Client: The target is an anti-sigma factor antagonist from Negativicutes: MHYGDKKEKNGSALTLTLIGKLSVLEAKELSKVVDEELSDVNDLTLDLKELTYVSSAGLRVLLTAQNIMDDAGGTMKLLNVSPFIMDVLKLTGFNKFMNIEN

My starting binder is this nanobody: EVQLLESGGGEVQPGGSLRLSCAASGFTFSDYIMSWYRQAPGKQREWVSVIFDDGSTRYAESVKGRFTISRDNAKNTLYLQMSSLRAEDTAVYYCAKIDLDEIGPDGKPAVYWGQGTLVTVKP

The two are predicted to dock like this:
Amino acid sequence: MHYGDKKEKNGSALTLTLIGKLSVLEAKELSKVVDEELSDVNDLTLDLKELTYVSSAGLRVLLTAQNIMDDAGGTMKLLNVSPFIMDVLKLTGFNKFMNIEN
Amino acid sequence: EVQLLESGGGEVQPGGSLRLSCAASGFTFSDYIMSWYRQAPGKQREWVSVIFDDGSTRYAESVKGRFTISRDNAKNTLYLQMSSLRAEDTAVYYCAKIDLDEIGPDGKPAVYWGQGTLVTVKP
Repeated sequence: MHYGDKKEKNGSALTLTLIGKLSVLEAKELSKVVDEELSDVNDLTLDLKELTYVSSAGLRVLLTAQNIMDDAGGTMKLLNVSPFIMDVLKLTGFNKFMNIEN
Repeated sequence: EVQLLESGGGEVQPGGSLRLSCAASGFTFSDYIMSWYRQAPGKQREWVSVIFDDGSTRYAESVKGRFTISRDNAKNTLYLQMSSLRAEDTAVYYCAKIDLDEIGPDGKPAVYWGQGTLVTVKP
């Protein structure tokens, strides 16, 4: 999965499209974007239309991104979450504090 | 074998406090996401709180500000400190280990549950 191929920034709005599996290596790549590129972002969108799997490492990166956006007074949302990924989010309680728009 | 044993439940008056514990064994406790769920009579099980291996926490809106999840990795123990308890908090509380890297027999990530501990808040 190479989210960098699907990165779009428009002013303070950043959209990342995640494709395939968010496993350990992909989570490390996403973590770098989250740590280095959110300082001027007010509206973060993750498009999960083509995401098929998320690991524990991936979930931790999603949580970190949510915390950064919350602390900055911005927003974060997940788009097009598949039934399988939704089950993962529900098992971990993420669906209760994340904004999910399908 | 993963084992989770909850304790600390009981009866309490409205406004009271309880501390739940979950003793964990059979896995490297510090490496895993741990969570509390609850199931009220006649209701589906609902998520209460999560704590990550890095100590980050999140809470259901209904308990935010009243409940605190914590972990003691040296004791392999998960805690839920409950305060300002209300009648709607009455439920069986379950400790959960979530293993996203293991697929269970239903094709979903494996979840390991404790047996639960009953919390009753009097009307």

Consultant: All structures and outcomes here are computed predictions, not measurements.

Client: Numbering each chain sequentially, does the F52N, T57Y variant bind better or worse than the start?

Consultant: Better, by prediction, so it becomes the parent. In CDR2, Phe52 lies against target Leu59, Arg60, Leu63 and Phe94. Asn52 still touches Arg60 and Leu63, and adds hydrogen bonds to the Arg60 backbone and target Thr64. The binder's Tyr57 only grazes the helix. An amide may suit this partly polar surface, but neither substitution is tested alone.

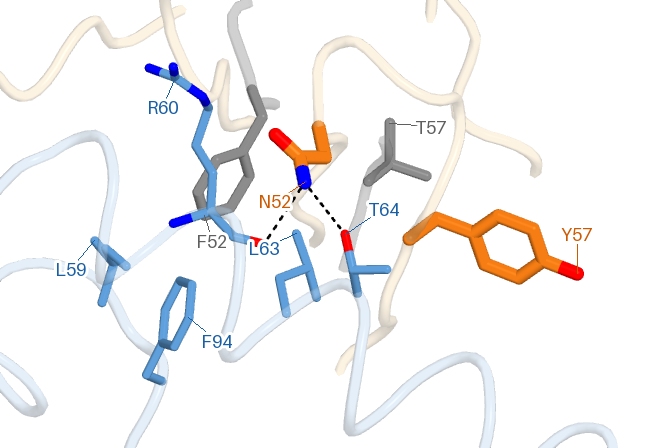
F52N and T57Y beside target Arg60, Leu63 and Thr64, with old side chains gray, new ones orange and target residues blue. Throughout, dashed lines are the polar contacts of just the one model drawn; the text follows the consensus of the predictions, so the two can differ.

Client: What should I expect from D31H with L100W?

Consultant: Binding is likely to be severely impaired. In the parent, the backbone of CDR1 Asp31 bonds to target Arg60, while CDR3 Leu100 nestles among target Val54, Ser55, Ser56, Leu59 and Val88. The variant cannot be placed reliably. Tryptophan may be too bulky there, though the histidine could also matter.

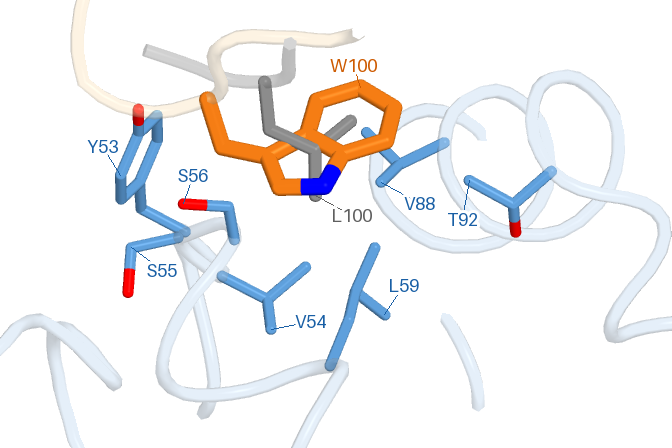
L100W among target Tyr53, Ser56, Leu59 and Val88.

Client: Would I98Y make a stronger or weaker candidate?

Consultant: Weaker, the predictions suggest. In CDR3, Tyr98 keeps the isoleucine's contacts with target Leu91 and Thr92 and bonds to the Leu91 backbone. But CDR2 loses contacts, including the bond from Asn52 to target Thr64. In this parent, fitting the ring may unsettle the other loop.

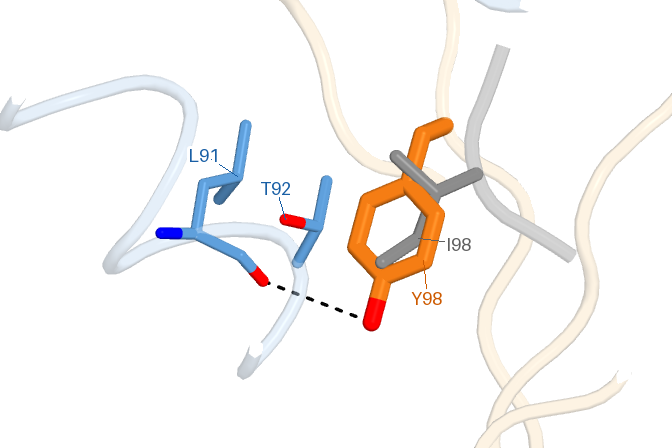
I98Y beside target Leu91 and Thr92.

Client: What is the expected outcome of P109Y?

Consultant: Diminished binding is predicted. CDR3 Pro109 rests on target Leu91, and tyrosine also reaches target Phe84 and Val88. Meanwhile, binder Val50, Asp54 and Ser56 lose their respective contacts with target Leu63, Thr64 and Asn67. Proline's rigidity may be worth more than the added surface.

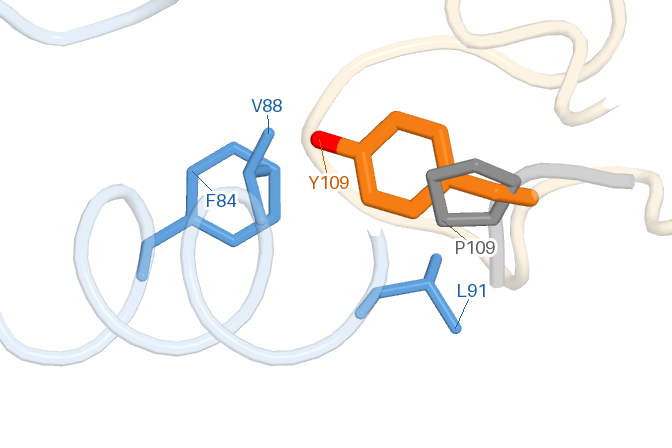
P109Y beside target Phe84, Val88 and Leu91.

Client: Is D101Y likely to gain or lose affinity?

Consultant: It is expected to lose affinity. CDR3 Asp101 hydrogen-bonds to target Tyr53 and the backbone of target Ser56. Tyrosine merely leans on target Ser55, and binder Leu100 also loses its bond to target Ser56. A compact acceptor seems better matched to this spot.

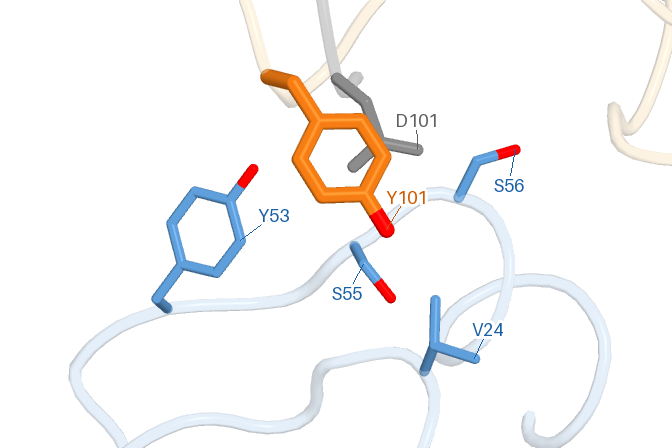
D101Y near target Val24, Tyr53, Ser55 and Ser56.

Client: I'm considering ordering Y57N with R58H. Is it better or worse than the parent?

Consultant: Neither; predicted binding is about the same, and the parent stays. Binder position 57 remains peripheral. CDR2 Arg58 hydrogen-bonds to target Gln66 and Asn67 and forms a salt bridge with target Asp70, whereas histidine simply sits against target Leu63 and Phe97. That salt bridge appears dispensable.

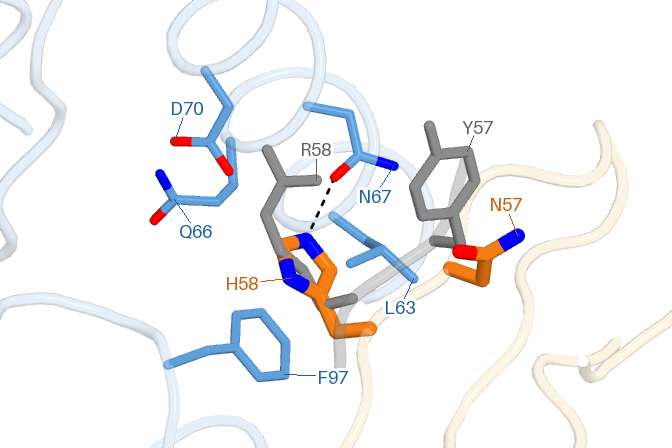
R58H and Y57N near target Leu63, Asn67, Asp70 and Phe97.

Client: How should N52D compare with the parent?

Consultant: Binding is predicted to be impaired. Aspartate still touches target Arg60, but lacks Asn52's bonds to that residue's backbone and to target Thr64, along with its contact with target Leu63. The shapes are similar, so the likely cause is trading a neutral hydrogen-bond donor for a charged group that only accepts.

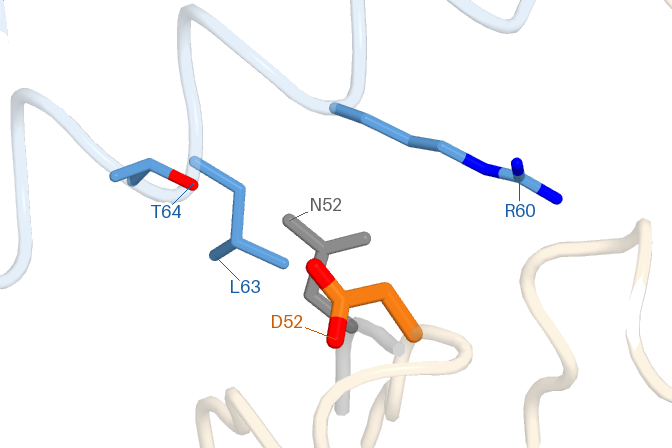
N52D beside target Arg60, Leu63 and Thr64.

Client: Is D53E with Y57N a stronger or weaker candidate?

Consultant: Weaker, as modelled. Glu53 preserves the CDR2 salt bridge to target Arg60, and Asn57, like the tyrosine, hardly reaches the target. Yet binder Val50, Asp54 and Ser56 lose contacts along the helix. The longer acid may shift the loop, though its effect is not isolated.

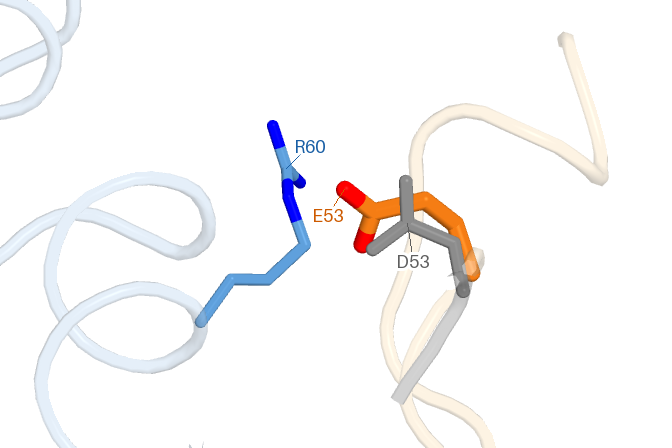
D53E beside target Arg60.

Client: What outcome is expected for R58I with L100M?

Consultant: Probably diminished binding, by prediction. Ile58 touches target Leu63 and Phe97 but cannot make arginine's polar bonds. Met100 occupies much of leucine's site, with its backbone bond moving from target Ser56 to Tyr53. Binder Asp54 also lets go of target Thr64. Either substitution could be responsible.

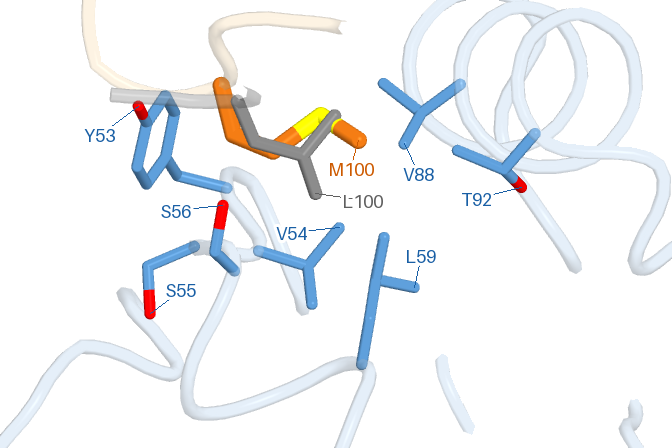
L100M among target Tyr53, Ser56, Leu59 and Val88.

Client: Does I51Y stand to gain or lose affinity?

Consultant: A loss is predicted. CDR2 Ile51 only brushes target Leu63, and tyrosine makes no lasting contact. The losses appear in CDR1, where Asp31 releases target Arg60 and Ile33 leaves target Leu59 and Arg60. That suggests an indirect effect on how the loops sit.

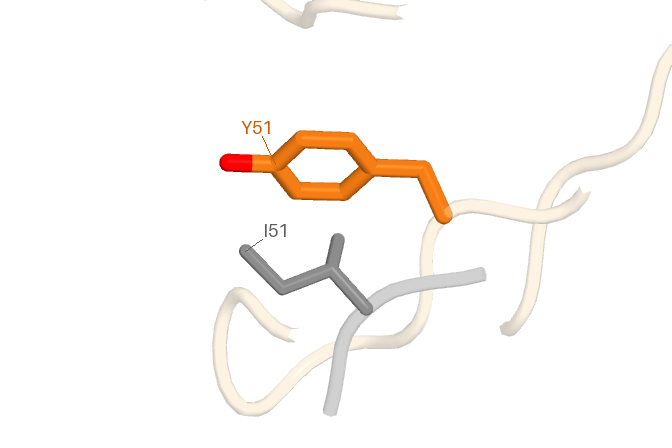
I51Y, with no target residue close enough to draw.

Client: If I order S56D with L100I, should it bind better or worse?

Consultant: Far worse, in the prediction. Binder Ser56 in CDR2 touches target Leu63 and Asn67, while Leu100 fills its niche by target Leu59 and Val88. No trustworthy arrangement emerges for the variant, so contacts cannot tell us whether the new charge, isoleucine's branching near the backbone, or both are to blame.

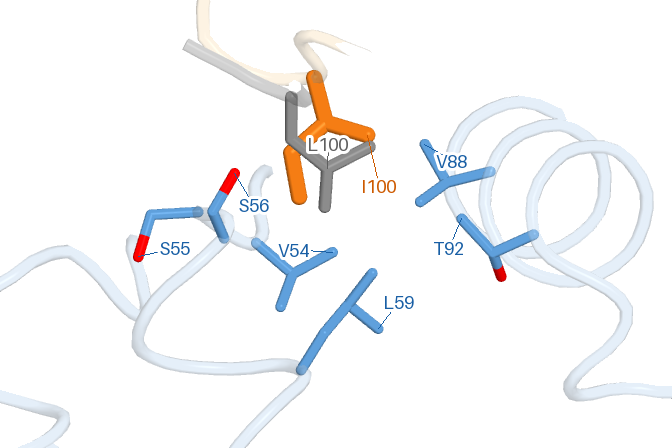
L100I among target Val54, Ser56, Leu59 and Val88.

Client: What is the outlook for I98Y with D99Y?

Consultant: Impaired binding is expected. Tyr98 covers target Leu91 and Thr92 as isoleucine does, and Tyr99 gives up aspartate's faint touch on target Ser56. CDR2 again loses contacts with target Leu63, Thr64 and Asn67, so the added CDR3 bulk seems to buy little.

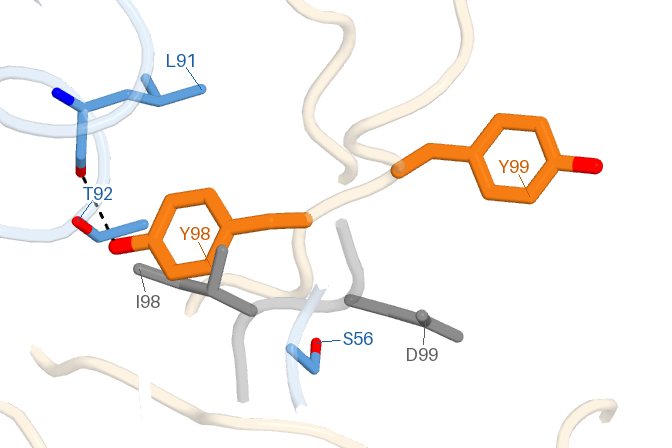
I98Y and D99Y near target Ser56, Leu91 and Thr92.

Client: Would R58Q with I98Y be stronger or weaker?

Consultant: Stronger, it seems from the prediction, and both pass into the new parent. Gln58 replaces the salt bridge with a hydrogen bond to target Asp70 and still bonds to target Asn67. Tyr98 leaves target Leu91 and bonds to the backbone of target Thr92. Binder Asn52 and Tyr57 gain bonds to target Arg60 and Asn67, respectively. Since I98Y alone fares worse, the shorter glutamine may let both loops settle together.

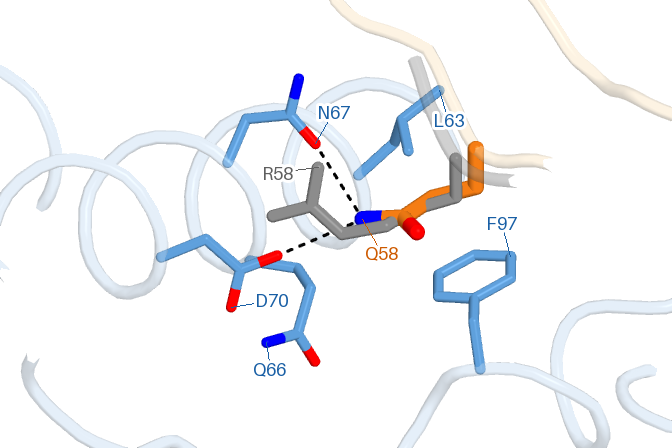
R58Q near target Leu63, Gln66, Asn67, Asp70 and Phe97.

Client: What is the expected outcome of N52Y with Y98S?

Consultant: Sharply diminished binding is predicted. The substitutions remove Asn52, which bonds to target Arg60 and Thr64, and Tyr98, which holds target Thr92. The variant's placement is too uncertain to read new contacts or divide the blame.

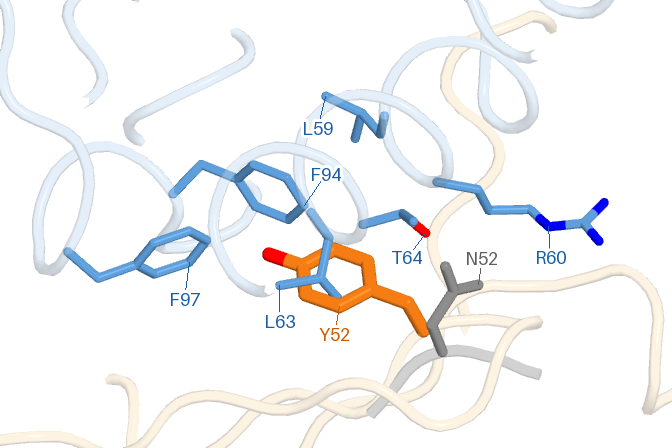
N52Y, laid onto the parent's pose, near target Leu59, Arg60, Leu63 and Thr64.

Client: Should S56D with Y98S gain or lose affinity?

Consultant: It is expected to lose a great deal. Asp56 adds hydrogen bonds to target Thr64 and Asn67 that serine lacks, but binder Asn52 loses its bonds to target Arg60, and Asp54 its bond to Thr64. Ser98 scarcely reaches target Thr92. The new bonds may come at their neighbours' expense, and serine may be too small to replace the ring.

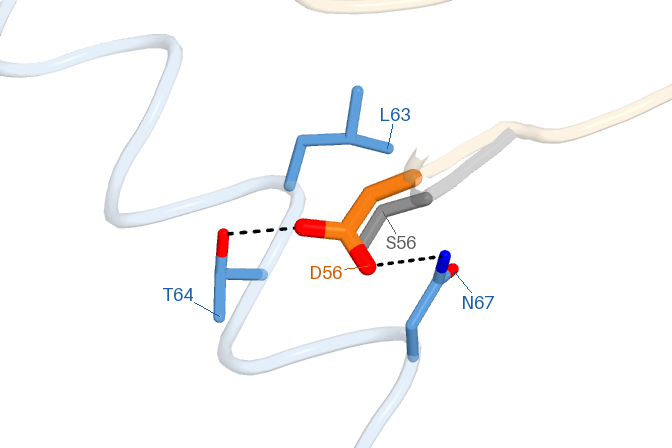
S56D beside target Leu63, Thr64 and Asn67.

Client: I'm weighing an order for D53T. Does it bind better or worse?

Consultant: Better; predicted binding improves, and this becomes the parent. Thr53 lies against target Arg60 where aspartate forms a salt bridge. Binder Leu100 regains its backbone bond to target Ser56, although Asn52 loses a bond to Arg60. Exposed salt bridges often yield little because water competes for the charges, so a small neutral neighbour may serve this arginine better.

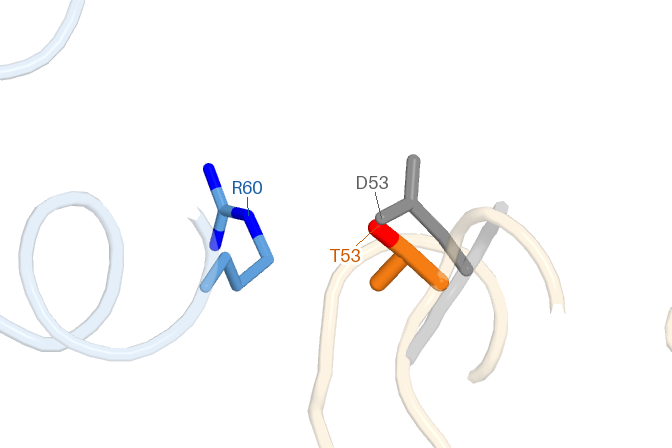
D53T beside target Arg60.

Client: How is S56K expected to compare?

Consultant: Binding is likely impaired, as modelled. Lysine keeps serine's contact with target Asn67 and extends to target Thr64, which loses its hydrogen bond from binder Asp54. The long side chain may intrude on that pairing.

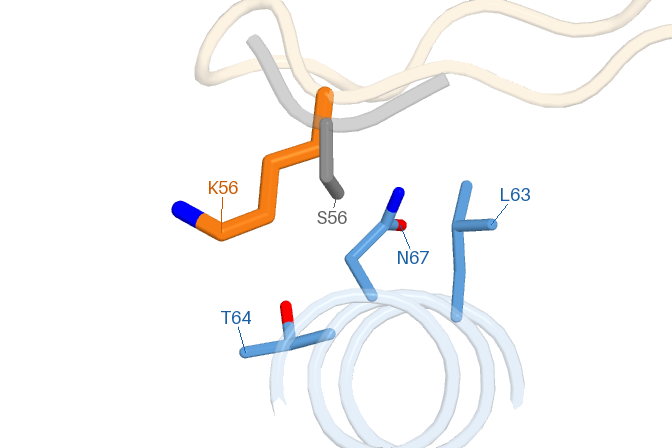
S56K beside target Leu63, Thr64 and Asn67.

Client: Would N52I with D54L make a stronger or weaker candidate?

Consultant: Much weaker, by prediction. Ile52 touches target Arg60, Leu63 and Phe94 without asparagine's hydrogen bonds, and Leu54 has no stable contact in place of aspartate's bond to target Thr64. CDR1 contacts with Arg60 go too. This face of the helix appears to need polar partners.

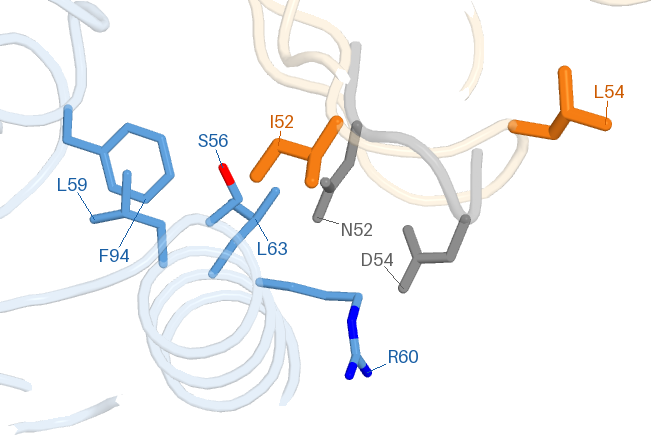
N52I and D54L, with the parent laid onto the new pose, near target Arg60, Leu63 and Phe94.

Client: What outcome is expected for D31E with S35Q?

Consultant: Predicted binding is essentially unchanged, so the parent stays. Glu31 bonds to target Arg60 through its own backbone, just as aspartate does. Also in CDR1, Gln35 turns serine's glancing contact with target Thr92 into a hydrogen bond, while binder Tyr98 switches its bond from Thr92 to target Leu91. The rearrangement brings no evident benefit.

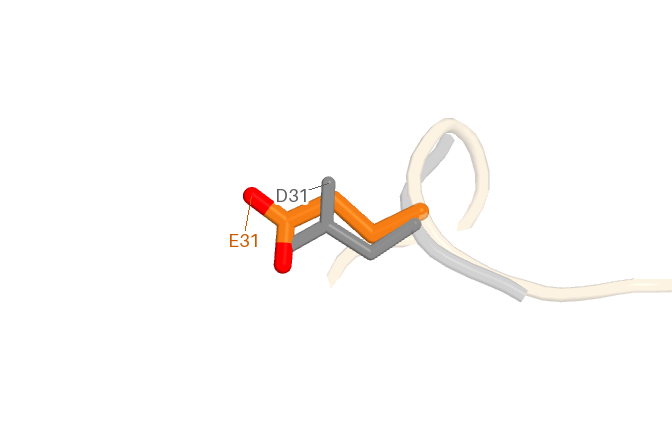
D31E, with no target residue close enough to draw.

Client: Which design is best overall?

Consultant: The one carrying F52N, D53T, T57Y, R58Q and I98Y, which has a confidently modelled interface and is predicted to bind far better than the start: EVQLLESGGGEVQPGGSLRLSCAASGFTFSDYIMSWYRQAPGKQREWVSVINTDGSYQYAESVKGRFTISRDNAKNTLYLQMSSLRAEDTAVYYCAKYDLDEIGPDGKPAVYWGQGTLVTVKP

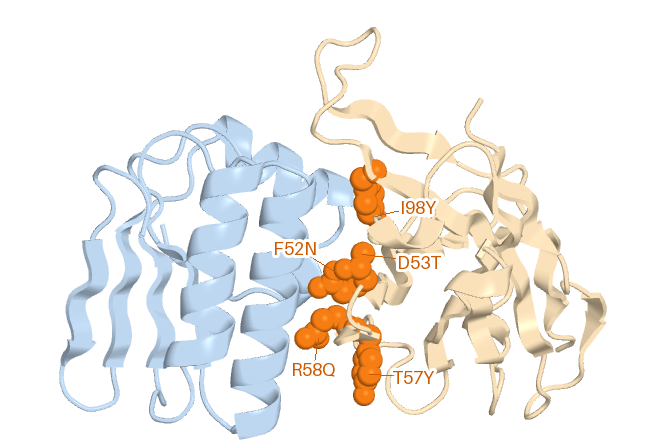
The whole final complex, with the target pale blue, the binder pale orange and side chains that differ from the start as orange spheres.

Client: What does this target want from a binder?

Consultant: Along the target helix from Arg60 to Asp70, the predictions favor modestly sized, mostly neutral polar side chains in CDR2. Asn52 and Asp54 bond to target Thr64, Thr53 rests on target Arg60, a small Ser56 sits beside target Asn67, and Gln58 bonds to Asn67 and Asp70.

In CDR3 they favor Leu100 against target Leu59 and Val88, Asp101 as an acceptor for target Tyr53, and Pro109 on target Leu91. Tyr98 on target Thr92 is favored only in company with Gln58. Binder Ile33, Val50, Val111 and framework Trp47 supply further packing, and framework Tyr37 a hydrogen bond, though alternatives there are untested.

The predictions argue against aspartate at binder position 52, nonpolar residues at both 52 and 54, lysine at 56, and tyrosine at 51, 101 or 109. Every variant that replaces Leu100 or introduces Asp56 or Ser98 also fares worse, always alongside another substitution. Above all, they tend to disfavor a new local contact that costs CDR2 its hold on the helix.